# Mutating a minibinder against a Streptomyces nucleic acid-binding protein

The target is a nucleic acid-binding protein from an unclassified Streptomyces.

Target sequence: MAATYDFPSDLLAGQEELHQVRAELLALLKRLPWSVEPLDGFSDTGGWRKVERPASPGWTSDEQAEVEKLRQRERELAVFVSGHRFWSEVAPPETVDARMRLKHAHEAPGPDPA

Starting binder: MEELSLEDLLWLLFDYLVDRIEEALARGGPDFDDEVLKELFRRVYREFSGDGDDDSEDYRRFWEFFRSKFRRWARRR

The two are predicted to dock like this:
Amino acid sequence: MAATYDFPSDLLAGQEELHQVRAELLALLKRLPWSVEPLDGFSDTGGWRKVERPASPGWTSDEQAEVEKLRQRERELAVFVSGHRFWSEVAPPETVDARMRLKHAHEAPGPDPA
Amino acid sequence: MEELSLEDLLWLLFDYLVDRIEEALARGGPDFDDEVLKELFRRVYREFSGDGDDDSEDYRRFWEFFRSKFRRWARRR
């Protein structure tokens, strides 16, 4: 007895693109240095706190622009999805379940927790 | 960047928080405890609200609601 929602096609398409943009952004960030600016490495193991900062060559202007383009697209899609008028048609107690359902519409339900 | 209405901001924060948490877990990060979740929530809320009012009833209600939904994932580790 699973709740289902009849999401409008534009909302489904927006969520799908948002998911793809987020996957692309994550893949790009994994390939980039941890900091945008070039920074020397640093390791402080002499105190009570453990601080480790590897050197970073920073990001090129093209990399920064690509990441910013994806972040801007992500924000525009997230605003469109989160502010869609469909949500005003969902009963308030169900709104969060509906939004989570949309967010994972392309995935199988997760397994039981271990 | 223009400010969103409070309701729009809460749902936008919800979407971003879930995504960022799932992203961190996919990278092999540790389980999130309440302090990590609260810190992440504060940072995302301040970034989009512009006014970081973490004492409001809406802030507290949204945090409680988000935390209950996140519980399913936390039990998975």

All structures and binding outcomes here are computed, not measured.

## Candidate 1: E2L, L4M, D19A

For E2L, L4M and D19A, the predicted outcome is a gain of affinity. On the binder's first helix, Asp19 forms a salt bridge with target Arg22 but sits near the like-charged Glu74. Alanine gives up both attraction and repulsion while still resting against Arg22. In the binder's opening loop, Met4 meets target Ser82 and Gly83, whereas Leu4 met Val79; position 2 makes no steady contact. The pose also shifts, pairing binder Asp8 with target Arg99. No mutation can be credited alone, and all three carry forward.

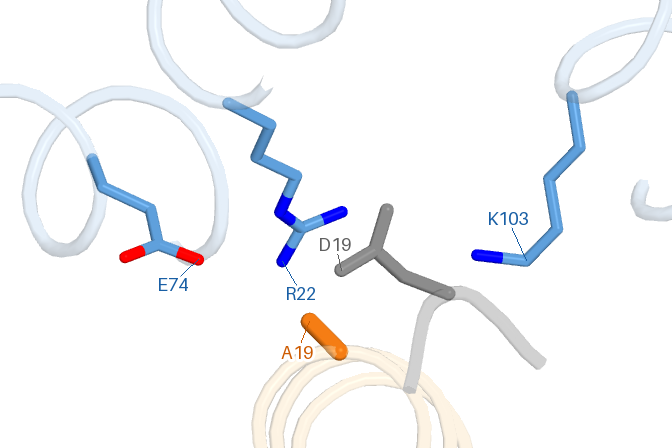
D19A beside target Arg22, Glu74 and Lys103, with the old side chain gray, the new one orange and target residues blue. In every panel, a dashed line is a polar contact in that particular model; some don't hold up in repeat predictions, and the text doesn't count them.

## Candidate 2: R67L

R67L in the binder leaves predicted binding about as it is. Neither side chain at this third-helix position engages the target, and although binder Leu2 now reaches target Val79, the mutation is not kept.

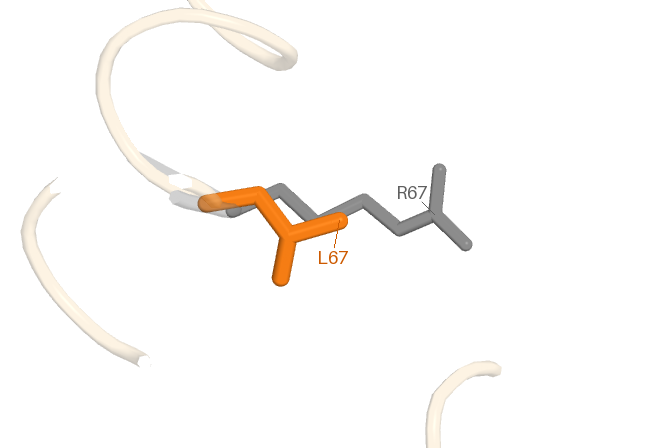
R67L, with no target residue near enough to draw.

## Candidate 3: D8S, K38R, Y59R, R67F

It would seem that D8S, K38R, Y59R and R67F leave computed affinity roughly where it was. In the first helix, binder Asp8 lies against target Ser82 and Gly83 and pairs with Arg99. Serine instead hydrogen-bonds to the Ser82 backbone, perhaps an even trade. The other positions lie off the interface, and nothing carries forward.

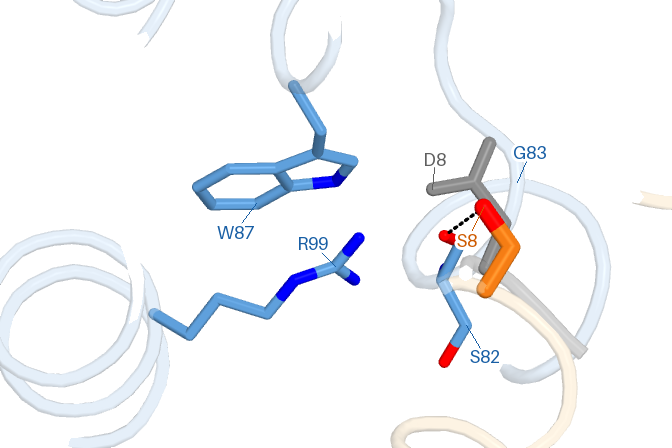
D8S with target Ser82, Gly83, Trp87 and Arg99.

## Candidate 4: A19D, R20I

As modelled, A19D and R20I render the binder less sticky toward the target. No reliable pose emerges, so we can only reason from the old contacts. Binder Arg20, though near target Arg22 and Arg71, forms a salt bridge with Glu74. Removing it while restoring an acid next door may leave repulsion from Glu74 uncompensated. Both mutations are dropped.

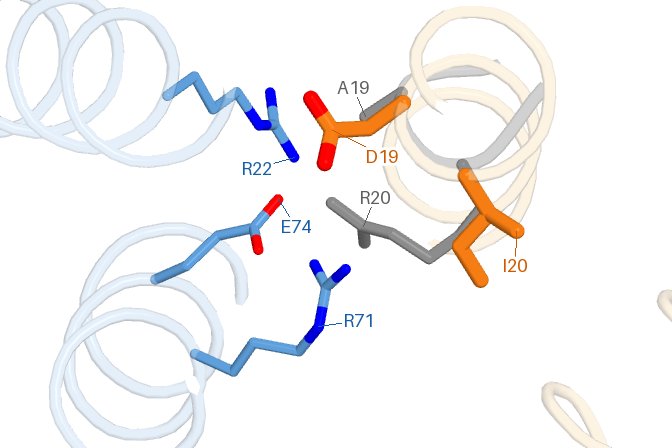
A19D and R20I laid onto the earlier pose, with target Arg22, Arg71 and Glu74.

## Candidate 5: E7H, A19D, E23Q

Put simply, with E7H, A19D and E23Q the binder is predicted to stick much as before. The pose shifts, and binder Asp19 again pairs with target Arg22 near Glu74, so this acid is tolerable in some settings. Binder Glu23 contacts target Leu29 and pairs with Arg71, whereas glutamine only grazes Leu26. Binder position 7 loses a faint touch on target Thr95. The best design so far stands.

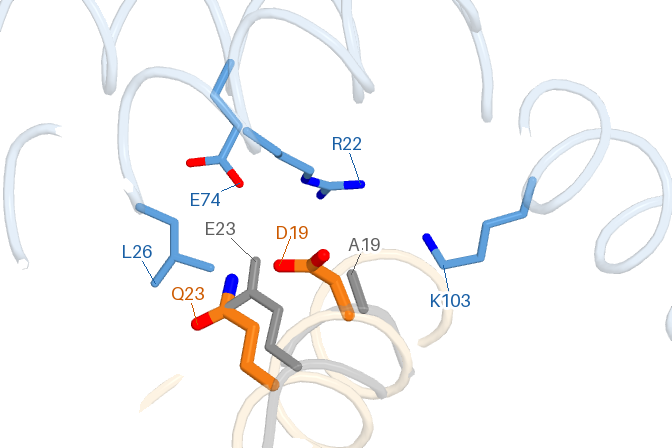
E23Q and A19D with target Arg22, Leu26, Glu74 and Lys103, the old binder laid onto the new pose.

## Candidate 6: D8N, F62S

For D8N and F62S, the prediction is higher affinity. Binder Asn8 keeps aspartate's fit against target Ser82 and Gly83 and replaces the Arg99 salt bridge with a hydrogen bond, suggesting that a charge is unnecessary here. Binder position 62, in the third helix, is off the interface but could contribute indirectly. Both mutations are kept.

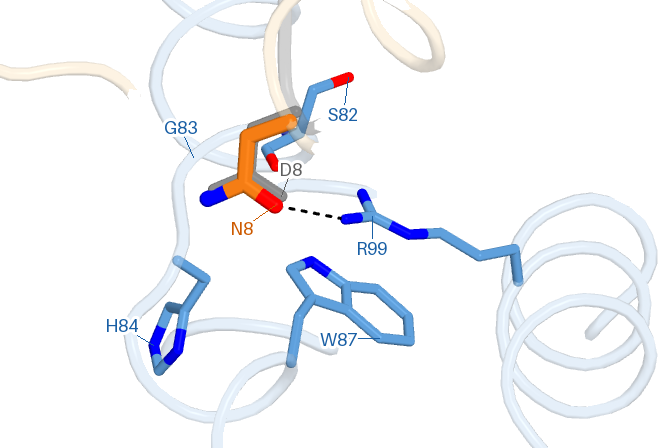
D8N with target Ser82, Gly83, His84, Trp87 and Arg99.

## Candidate 7: E3N, A24L, S49V

E3N, A24L and S49V strengthen predicted binding. They sit in the opening loop, first helix and second helix, and none contacts the target steadily before or after. Elsewhere, binder Phe14 gains contact with target Lys103, and binder Lys69 and Arg72 with target Val96, so the effect may be indirect. All three carry forward.

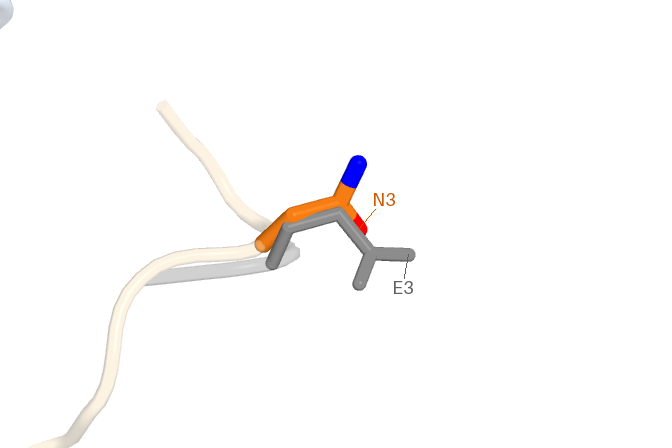
E3N, with no target residue close enough to show.

## Candidate 8: L12D

L12D appears to leave computed affinity far lower. From the first helix, binder Leu12 nestles against target Ala78, Val79 and Ser82; with aspartate, the binder cannot be placed with confidence. The likely cost is losing hydrophobic packing and forcing a charge onto a largely nonpolar patch. Leucine stays.

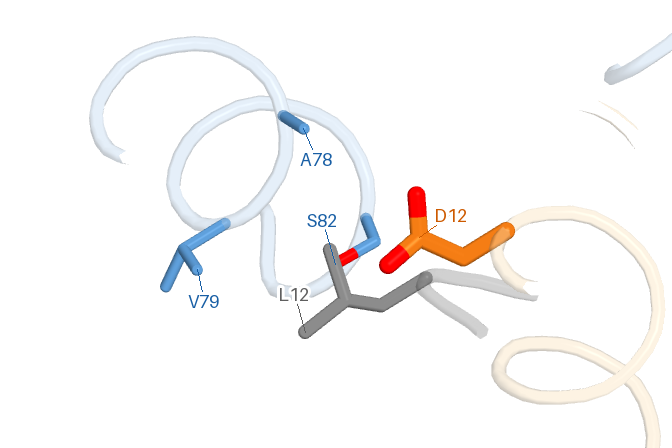
L12D with target Ala78, Val79 and Ser82.

## Candidate 9: D15W, V18Y, E22W, A26D

In the prediction, D15W, V18Y, E22W and A26D make the binder far less sticky. These first-helix mutations yield no trustworthy pose. Tryptophan cannot replace the salt bridges from binder Asp15 to target Arg22 and Lys103, a plausible cause. But tyrosine might also crowd Lys103, where binder Val18 rests, and A26D puts a charge where alanine meets target Leu26. Binder Glu22 has no steady contact to lose. The set is discarded.

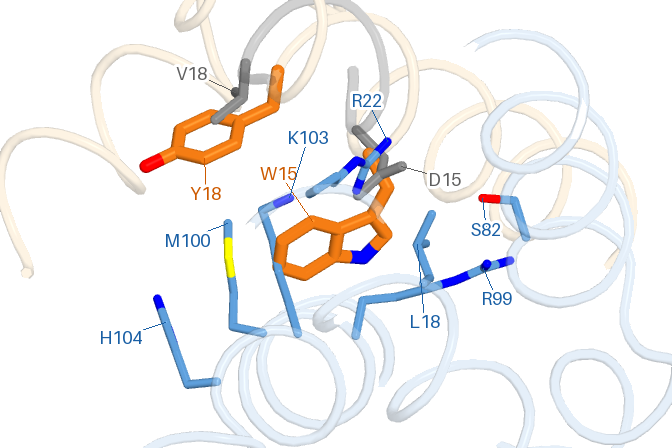
D15W and V18Y laid onto the earlier pose, with target Leu18, Arg22, Ser82, Arg99, Met100, Lys103 and His104.

## Candidate 10: L17A

Simply put, L17A is predicted to make the binder stick more tightly. Neither residue at this first-helix position engages the target, though a hydrogen bond appears between binder Arg76 and target His104. The smaller side chain may let the helices settle differently. Ala17 joins the best design so far.

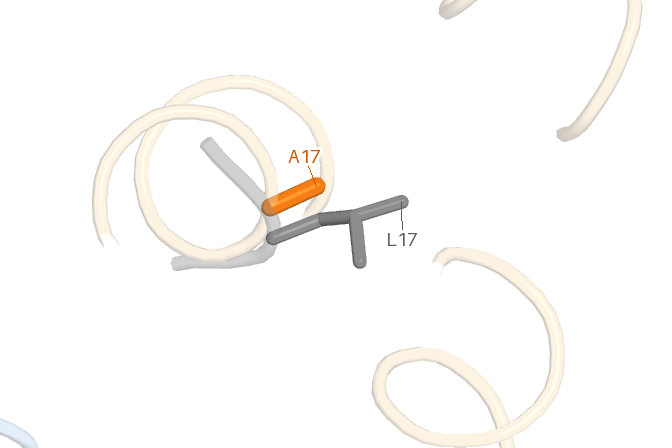
L17A, with no target residue within drawing range.

## Candidate 11: F48T, R77K

For F48T and R77K, the expected result is a loss of affinity. On the second helix, binder Phe48 lies against target Arg75. The small threonine loses that contact, and neighbouring Glu47 loses its salt bridge to the same arginine. That probably matters more than the binder's terminal Lys77, which newly brushes target Pro113. Neither mutation is kept.

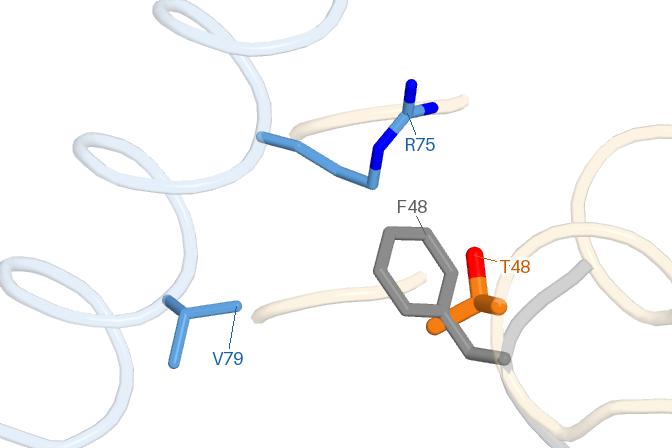
F48T with target Arg75 and Val79.

## Candidate 12: L12I, E47D

L12I and E47D greatly weaken modelled binding. Binder Ile12 holds target Val79 and Ser82 but loses Ala78, perhaps because it branches closer to the backbone. Binder Asp47, shorter than glutamate, loses both packing and charge pairing with target Arg75. Binder Asn8 also lets go of target Arg99, and new salt bridges to target Asp97 evidently do not compensate. Either mutation could be responsible, and both are dropped.

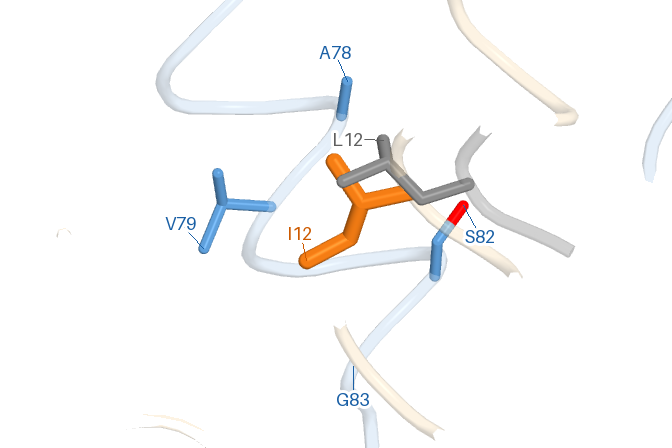
L12I with target Ala78, Val79, Ser82 and Gly83.

## Candidate 13: E7D

E7D seems to leave predicted affinity about where it was. On the first helix, binder Glu7 only skims target Thr95, and aspartate only skims Arg99, as one might expect at the rim of an interface. Glutamate stays.

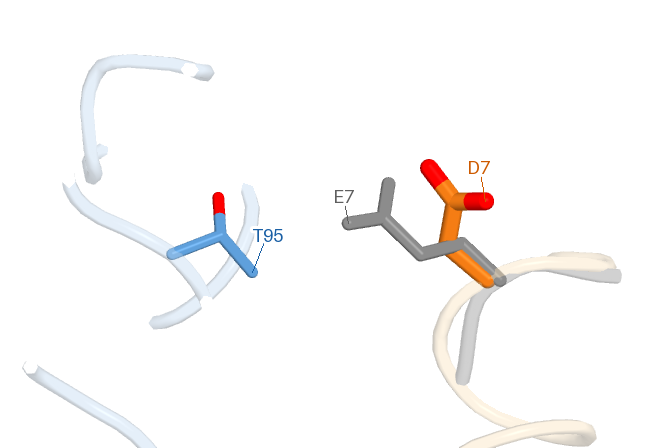
E7D with target Thr95.

## Candidate 14: L12T, Y16K, R77I

As computed, L12T, Y16K and R77I render the binder much less sticky. Binder Thr12 retains target Ala78 and Val79 but misses Ser82, and binder Asn8 again loses target Arg99. A turn along, binder Tyr16 lies against target Glu74 and Arg75, while lysine merely grazes Arg22, Glu74 and Ala78. Binder position 77 stays free, so poorer first-helix packing is the likely explanation. None carries forward.

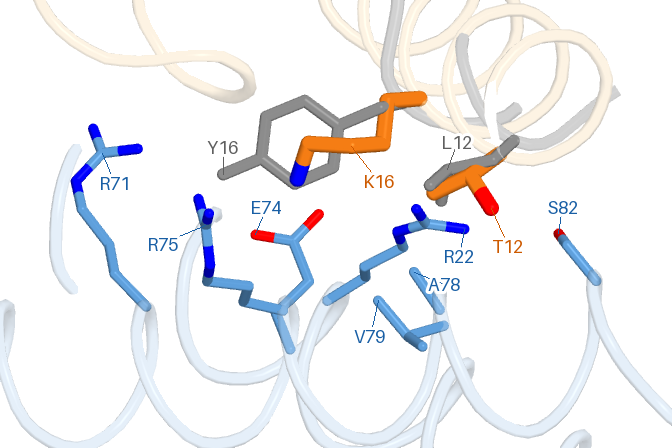
L12T and Y16K with target Arg22, Arg71, Glu74, Arg75, Ala78, Val79 and Ser82.

## Candidate 15: M1S, D54E, D58L, K69R

In short, M1S, D54E, D58L and K69R are predicted to tighten binding. On the third helix, binder Arg69 rests on target Val96 as lysine did, and the other positions make no steady contact. Binder Phe48 gains target Val79, but some packing elsewhere is lost, so the contacts do not readily explain the gain. All four are kept.

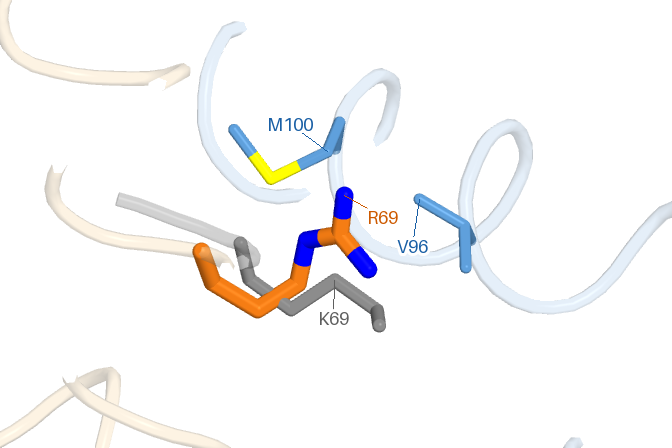
K69R with target Val96 and Met100.

## Candidate 16: L12N, A19W

For L12N and A19W, the prediction is a large loss of affinity. The pose is too uncertain to read. Polar asparagine probably suits target Ala78 and Val79 poorly, and tryptophan may not fit where binder Ala19 meets target Arg22. The best design so far is unchanged.

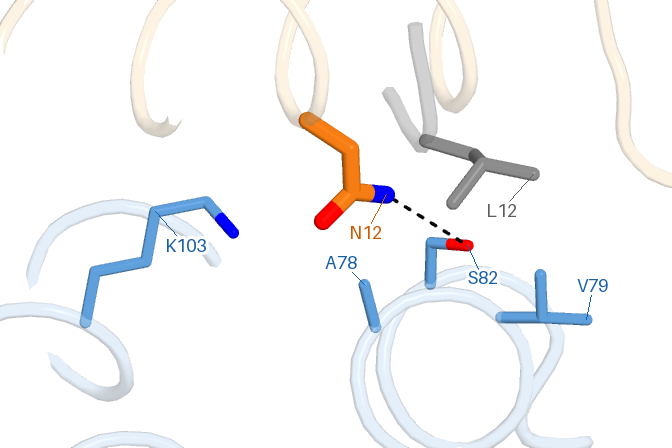
L12N with target Ala78, Val79, Ser82 and Lys103.

## Candidate 17: E47D, F48Y

E47D and F48Y weaken predicted binding. Binder Asp47 again fails to reach target Arg75, while binder Tyr48 keeps that arginine but loses target Val79. The shortened acid, the added hydroxyl or both could account for it, and neither is retained.

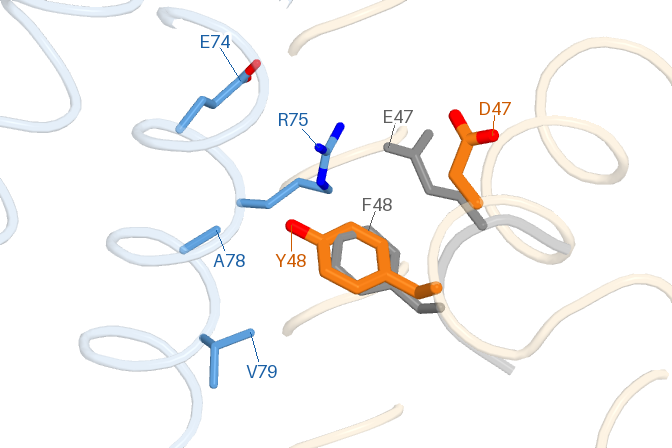
F48Y and E47D with target Glu74, Arg75, Ala78 and Val79.

## The final design and what the target wants

The best design overall is candidate 15, predicted to bind far better than the start, with a confidently modelled interface. It carries M1S, E2L, E3N, L4M, D8N, L17A, D19A, A24L, S49V, D54E, D58L, F62S and K69R.

Final binder: SLNMSLENLLWLLFDYAVARIEELLARGGPDFDDEVLKELFRRVYREFVGDGDEDSELYRRSWEFFRSRFRRWARRR

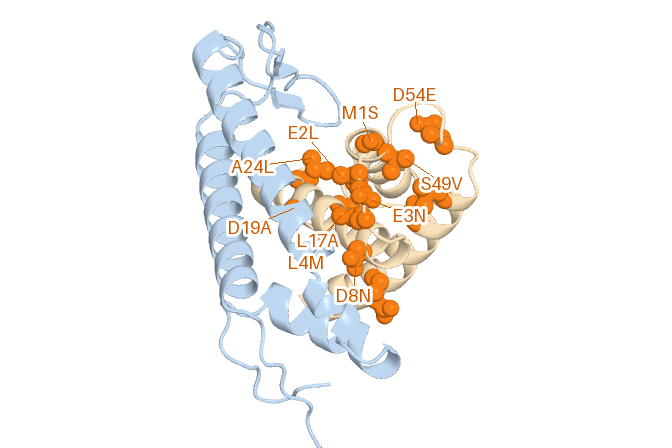
The final complex, with the target pale blue, the binder pale orange and side chains that differ from the start as orange spheres.

The predictions favor a first helix that sets Leu12 against target Ala78, Val79 and Ser82. Every candidate replacing it fares far worse, even with isoleucine, though only aspartate is tested alone. Around it, they favor a compact polar residue at binder position 8 near target Arg99, an acid at 15 between target Arg22 and Lys103, and an aromatic at 16 against target Glu74 and Arg75. A small residue at binder position 19 and an arginine at 20, paired with target Glu74, continue that face. Binder Trp11 and Phe14 cover target Val96, Arg99 and Met100 but are never varied.

On the binder's second helix, the predictions favor the reach of Glu47 and the nonpolar ring of Phe48, both against target Arg75. They argue against shortening these side chains, putting polar groups at position 12, or adding bulk at 15 and 19. Most of these preferences are inferred from grouped mutations, and L17A shows that positions outside the interface can also improve predicted binding.